Designing a helical minibinder for a DUF4364 family protein

The binder covers a mostly helical surface of a DUF4364 family protein from Proteocatella, where aromatic and other nonpolar side chains sit among acidic and polar ones. All structures and binding effects described here are computed, and none has been measured.

Target sequence: MYGKTDEELTKSKLYILFLLDKVDEPFSNLNITQTFMETDIIEYFPLQQYMFELEKSDFISKKIVERNEFYEITERGKSVLDYFDNRMLGQDRKKIESYLDENLAKFNRYKEIKAEYRKNNETGNSEVTLQLINKGKPFITLNLEVPTAETAKSICASWDEYASDIYGEITSVLTKKRSHEE

Starting binder, with 65 residues and two helices: RRRRSRRSRRRRKRRFIRQIRRLMRELVKFIKAIENGEDPEYAAIMLERFLKFLIKMIPEYRKEQ

Here is the predicted structure of the unmutated complex.
Amino acid sequence: MYGKTDEELTKSKLYILFLLDKVDEPFSNLNITQTFMETDIIEYFPLQQYMFELEKSDFISKKIVERNEFYEITERGKSVLDYFDNRMLGQDRKKIESYLDENLAKFNRYKEIKAEYRKNNETGNSEVTLQLINKGKPFITLNLEVPTAETAKSICASWDEYASDIYGEITSVLTKKRSHEE
Amino acid sequence: RRRRSRRSRRRRKRRFIRQIRRLMRELVKFIKAIENGEDPEYAAIMLERFLKFLIKMIPEYRKEQ
Repeated sequence: MYGKTDEELTKSKLYILFLLDKVDEPFSNLNITQTFMETDIIEYFPLQQYMFELEKSDFISKKIVERNEFYEITERGKSVLDYFDNRMLGQDRKKIESYLDENLAKFNRYKEIKAEYRKNNETGNSEVTLQLINKGKPFITLNLEVPTAETAKSICASWDEYASDIYGEITSVLTKKRSHEE
Repeated sequence: RRRRSRRSRRRRKRRFIRQIRRLMRELVKFIKAIENGEDPEYAAIMLERFLKFLIKMIPEYRKEQ
């Protein structure tokens, strides 16, 4: 409800579109917020309102991945950004670019998550395939065979929500030093 | 070489404090907007998001120590 009647394309909204176009992948609300707080270009509460308005106007799209909101510029948003490009101040564009260059590697970046299962007619069990994918390339793939479709569904749901945490746990277990001194 | 470590730590502390002060000023402005008729349910949603952001900032600062 906040701001629904006074929506306009503003310079601040152009900076949000510019940021998302520059990142060129889904970017979380927390990362977007941190960027504008550090560059001091947009205040916190107006930023959240502008994000809502941009989404409602289909200039950006939202998806939930692992309990976090991620945003991506749409083709409509890119067209608007290109048309009004010269309305942005050069120094503000540079601040955004410099911040991204310095900090993008530190952020928890977007990863695509896949979780699927199917029945294995040879064994009667369900086969589960779980993936974390970075820029189209899987960096972990897990193949599991489980007795029931119910278990397979539970595993897929858990992966959809906690894949990155599970990956960290797996890595931790695999790098754990082991000895048999009893 | 300890001089560089102290300077880096001091810069991170100042940056963190500046961020917190800025966010508190914005919170006060937002509260005044609620007094002027902003929807209370919307205000609660926005305050929850604000708190989530603050909580996220604290671990980042501690990691750099």

The target's nonpolar patch comprises L30, M37, Y44 and F45, bordered by E38, D40, E43, Q48, Q49 and E69. Each candidate is made from, and compared with, the best design so far, called the template.

1. Problem: Binder L23, in helix 1, rests against target Y44. What does L23F do? Solution: It is predicted to weaken binding greatly, and the starting design remains the template. No reliable binding pose emerges, so there are no new contacts to inspect. A rigid phenyl ring may be too bulky for the space leucine fills.

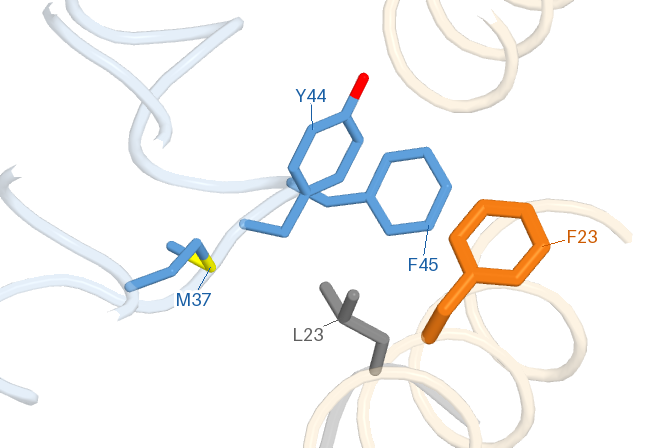
L23F is shown with the old side chain in gray, the new one in orange, and target M37, Y44 and F45 in blue. Dashes in these pictures mark polar contacts in a single prediction; the discussion ignores those that don't recur across predictions.

2. Problem: Binder R22, in helix 1, hydrogen-bonds to the backbone of target M37. How does R22W fare? Solution: It is far inferior by the score and is dropped. The complex cannot be modelled with confidence. Tryptophan probably suits this acidic edge poorly, since it has neither arginine's positive charge nor its flexible reach.

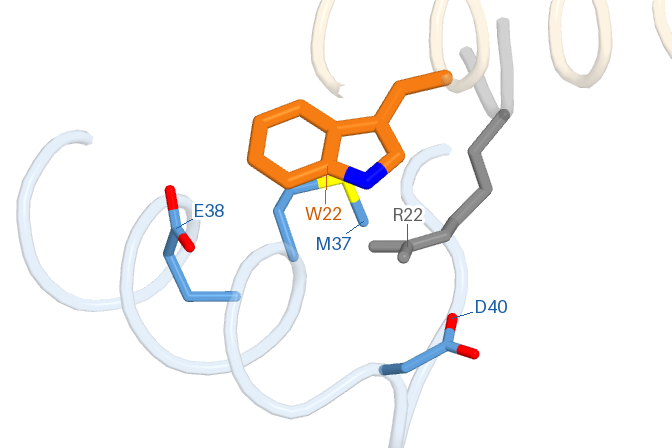
R22W is shown with target M37, E38 and D40.

3. Problem: What if the same R22, with its hydrogen bond to the target's M37 backbone, undergoes R22K? Solution: This candidate is expected to be a stronger binder and becomes the template. Lysine keeps the hydrogen bond and adds a salt bridge to target D40. Both residues are positive, so the gain likely comes from placing the charge where it can serve both partners.

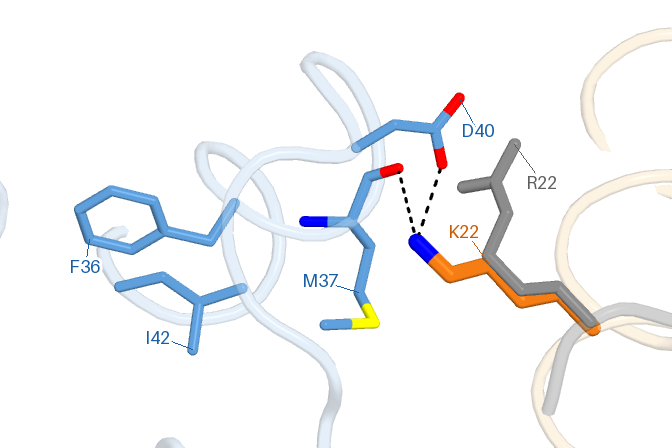
R22K is shown with target F36, M37, D40 and I42.

4. Problem: Binder E60, in helix 2, only grazes target L30, Q34 and K106. What follows from E60Y? Solution: Predicted binding is essentially unchanged, and E60 stays. Tyrosine merely brushes target Q34. The position appears too peripheral for a larger ring to bury useful surface.

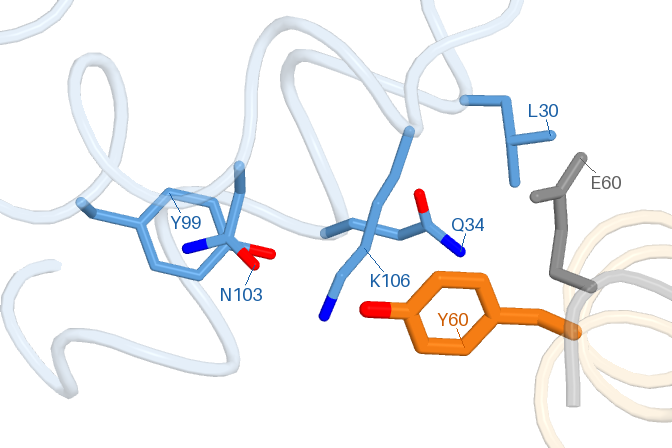
E60Y is shown with target L30, Q34, Y99, N103 and K106.

5. Problem: Binder E26, in helix 1, lies against target E43, Y44 and F45, close to E43's like charge, and hydrogen-bonds to the Y44 and F45 backbone. Binder M46, in helix 2, contacts target F45 and Q48. What does E26N/M46R do? Solution: The pair is predicted to weaken binding sharply and is discarded. No dependable pose is found. Changing two neighbors of target F45 at once may be more than this template tolerates, but neither mutation can be singled out.

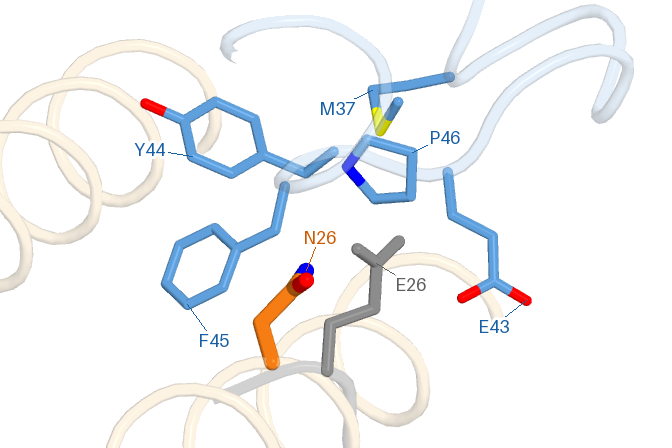
E26N is shown with target M37, E43, Y44, F45 and P46.

6. Problem: Binder I55 and P59, both in helix 2, make no lasting contact with the target. How does I55E/P59E compare? Solution: It is superior by the score, and both mutations enter the template. Neither glutamate engages the target, but new hydrogen bonds join binder R49 to target Y71, and binder K52 to target N68 and the R67 backbone. The benefit is probably indirect: replacing proline can regularize a helix, and glutamates can offset this binder's many positive charges. The two contributions cannot be separated.

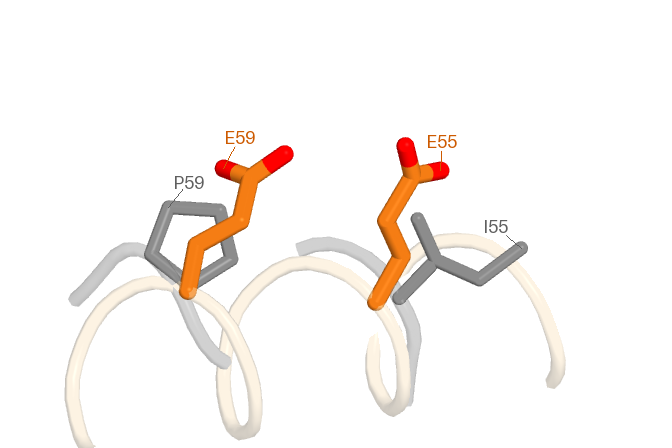
I55E/P59E is shown, with no target residue near enough to draw.

7. Problem: Binder F53, in helix 2, sits against target L30, T33, Q34, M37 and Y44. What is the effect of F53M? Solution: The mutation is predicted to strengthen binding and is carried forward. Methionine contacts target N29, L30, T33 and Y44, and the pose shifts. Binder R18 gains a salt bridge to target E38, while binder Q19 hydrogen-bonds to target Q34 and packs against M37. The binder loses the R49 bond to target Y71, the E26 bond to the F45 backbone, and L27's packing against F45. A flexible nonpolar chain may let helix 1 settle more favorably than the ring allows.

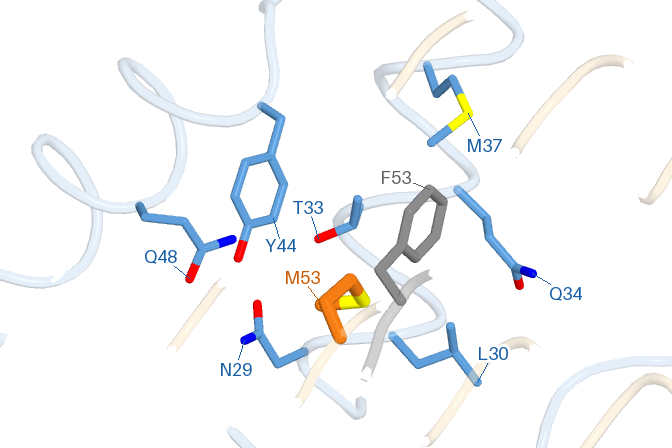
F53M is shown with target N29, L30, T33, Q34, M37, Y44 and Q48.

8. Problem: In the current template, binder K56 of helix 2 lies against target N68 and hydrogen-bonds to it and to the backbone of the like-charged R67. What does K56L do? Solution: The score hardly moves, so K56 is retained. Leucine contacts target L30 instead. Nonpolar packing and relief from charge repulsion may compensate for the missing hydrogen bonds.

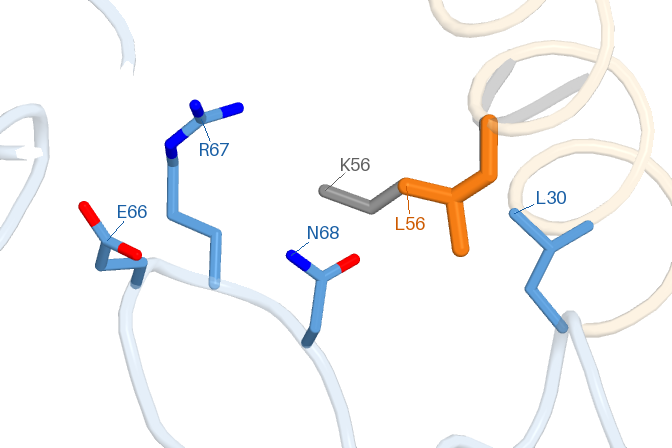
K56L is shown with target L30, E66, R67 and N68.

9. Problem: Binder F50, in helix 2, packs against target Y44 and F45, and its backbone hydrogen-bonds to Y44. How does F50Y fare? Solution: A much weaker binder is expected, and the template stands. The prediction yields no trustworthy pose. Tyrosine adds only a hydroxyl, which suggests that this aromatic cluster lacks either the room or a hydrogen-bond partner for it.

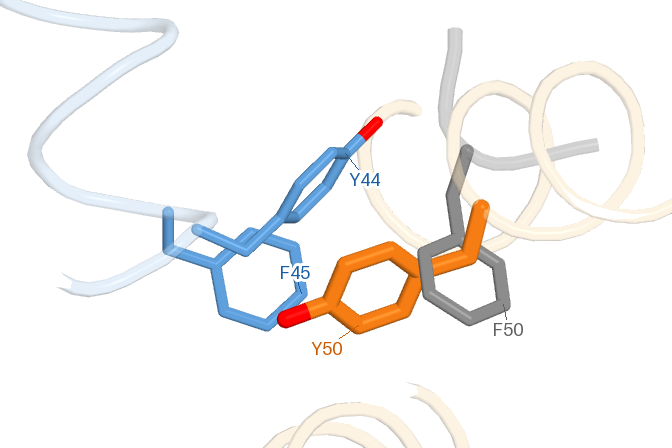
F50Y is shown with target Y44 and F45.

10. Problem: Binder I34, in helix 1, has no consistent target contact. What comes of I34A? Solution: The candidate scores about level with the template and is not adopted. Alanine also stays clear of the target, and the larger side chain seems unnecessary for holding the interface in shape.

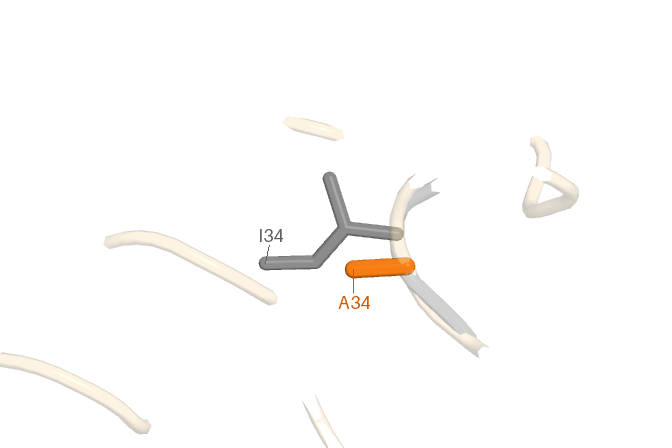
I34A is shown, with no target residue within drawing range.

11. Problem: Binder F16, in helix 1, makes no stable target contact, whereas binder M46 touches target F45 and Q48. What does F16Y/M46R do? Solution: By the score it is far inferior, so it is set aside. The pose shifts, and neither new residue holds a target contact. Binder Y42 loses its packing against target Q49, and binder R49 loses hydrogen bonds to target Y44 and Q48. These losses cluster near position 46, hinting that arginine is disruptive in this combination, although F16Y may also contribute.

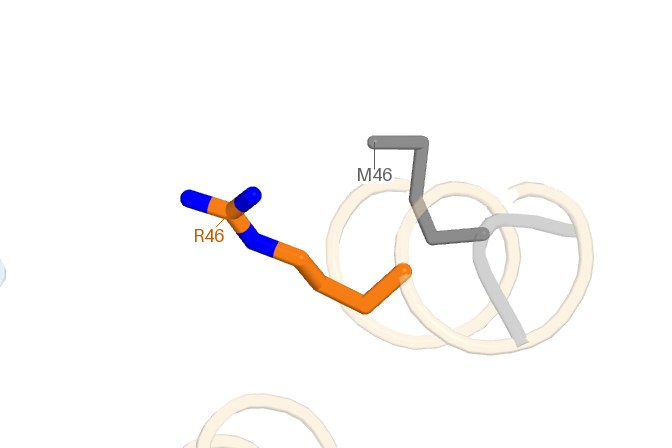
M46R is shown with the old binder laid onto the new pose and no target residue close enough to draw.

12. Problem: Binder L27, in helix 1, now only skims target F45. What happens with L27A? Solution: No appreciable change in binding is predicted, and L27 stays. Alanine contacts target F45, as does binder L47. Meanwhile, binder K22 loses its bond to the target's M37 backbone, and binder E26 its packing against target Y44 and F45. The local gains and losses seem to cancel.

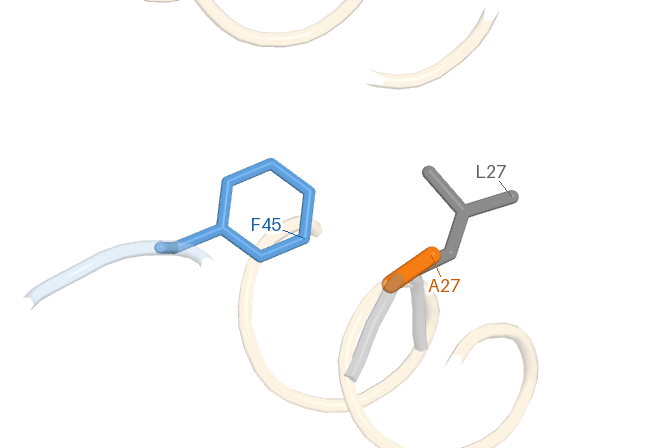
L27A is shown with target F45.

13. Problem: Binder E26 now touches target E43, Y44 and F45 without its earlier backbone bonds, and binder M46 still touches target F45 and Q48. How does E26N/M46R fare on this template? Solution: It is about equal by the score and is not kept. Binder N26 preserves the packing and hydrogen-bonds to the target's Y44 backbone, while binder R46 contacts target F45 and hydrogen-bonds to Q49. Binder L27, K29 and M57 gain packing, but binder Y42 loses its hold on target Q49, and binder R49 its bond to Q48. The contrast with candidate 5 suggests that the intervening mutations make the binder more tolerant, and that the effect of arginine at 46 depends on context.

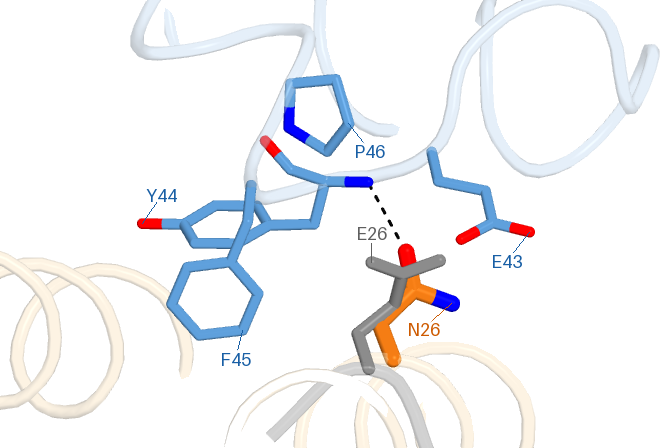
E26N is shown with target E43, Y44, F45 and P46.

14. Problem: Binder M57, in helix 2, makes marginal contact with target L30. What does M57L do? Solution: Predicted binding stays much the same, as does the template. Leucine packs against target L30 and Q34, but binder E60 loses contact with L30. One contact apparently substitutes for another.

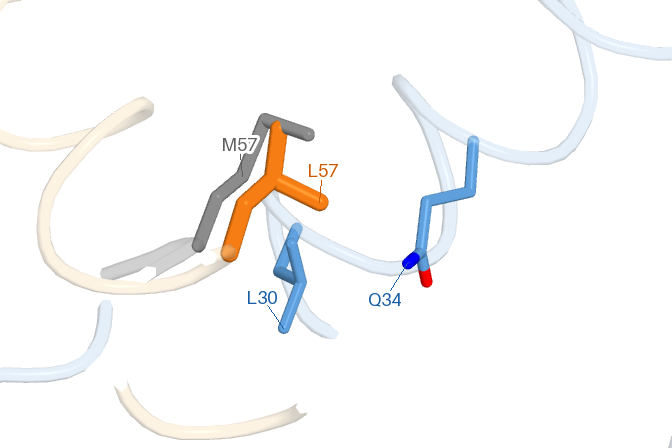
M57L is shown with target L30 and Q34.

15. Problem: Binder K56 hydrogen-bonds to target N68 and the R67 backbone. What is the effect of K56S? Solution: The candidate is expected to bind about as well as the template, which keeps K56. Serine touches target L30, and binder E59 comes near the like-charged target D165. Since leucine and serine both serve here, lysine's hydrogen bonds probably bring little net benefit.

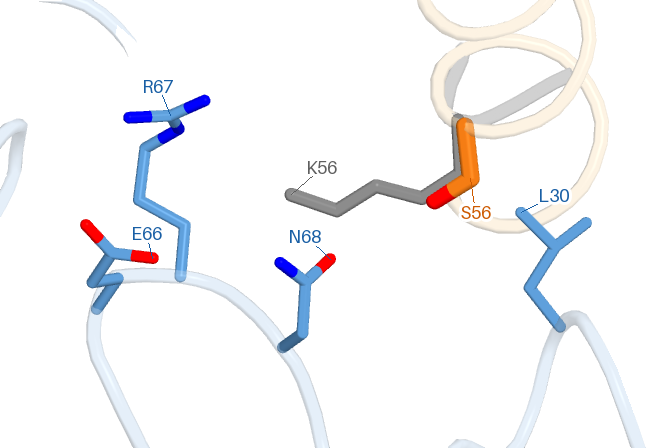
K56S is shown with target L30, E66, R67 and N68.

16. Problem: Binder E26 rests on target E43, Y44 and F45, with its negative charge near that of E43. How does E26H compare? Solution: The score shows no clear difference, and E26 remains. Histidine keeps the packing and hydrogen-bonds to the target's Y44 backbone. Binder R15, L27 and K29 gain contacts with target K106, F45 and E43, respectively. The contacts do not explain why removing the repulsion brings no predicted gain.

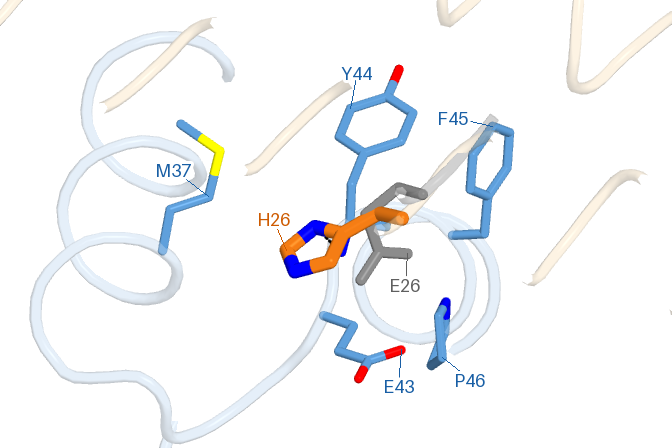
E26H is shown with target M37, E43, Y44, F45 and P46.

The best design is candidate 7, which carries R22K/F53M/I55E/P59E. It has a confidently modelled interface and is expected to be a much stronger binder than the starting design.

Final sequence: RRRRSRRSRRRRKRRFIRQIRKLMRELVKFIKAIENGEDPEYAAIMLERFLKMLEKMIEEYRKEQ

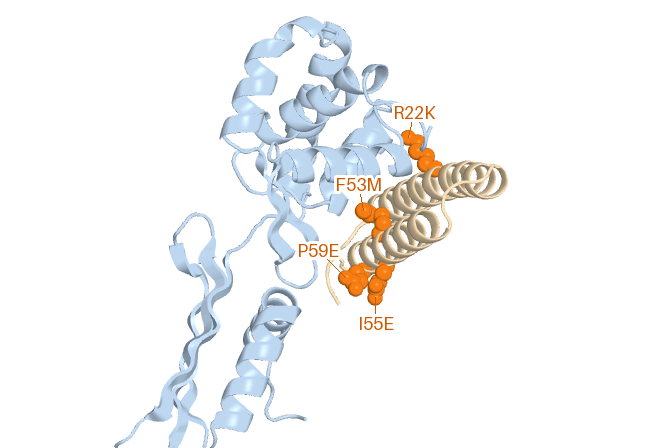
The final complex is shown with the target in pale blue, the binder in pale orange, and side chains that differ from the start as orange spheres.

The predictions favor a closely fitted nonpolar center around target M37, Y44 and F45, supplied by binder L23, F30, M46 and F50, with a flexible methionine at 53 reaching target L30 and T33. Polar contacts surround it: binder R18, K22, K29 and R49 pair with target E38, D40, E43 and E69, respectively, while binder Q19 and Y42 hydrogen-bond to target Q34 and Q49. Of these, only position 22 is varied, and lysine is preferred. Away from the interface, glutamates at 55 and 59 are favored as a pair.

On the later templates, binder positions 26, 27, 34, 56, 57 and 60 accept the single substitutions tried with little predicted effect. The changes to avoid are phenylalanine at 23, tryptophan at 22 and tyrosine at 50. Arginine at 46, tried only alongside other mutations, appears risky and brings no predicted gain.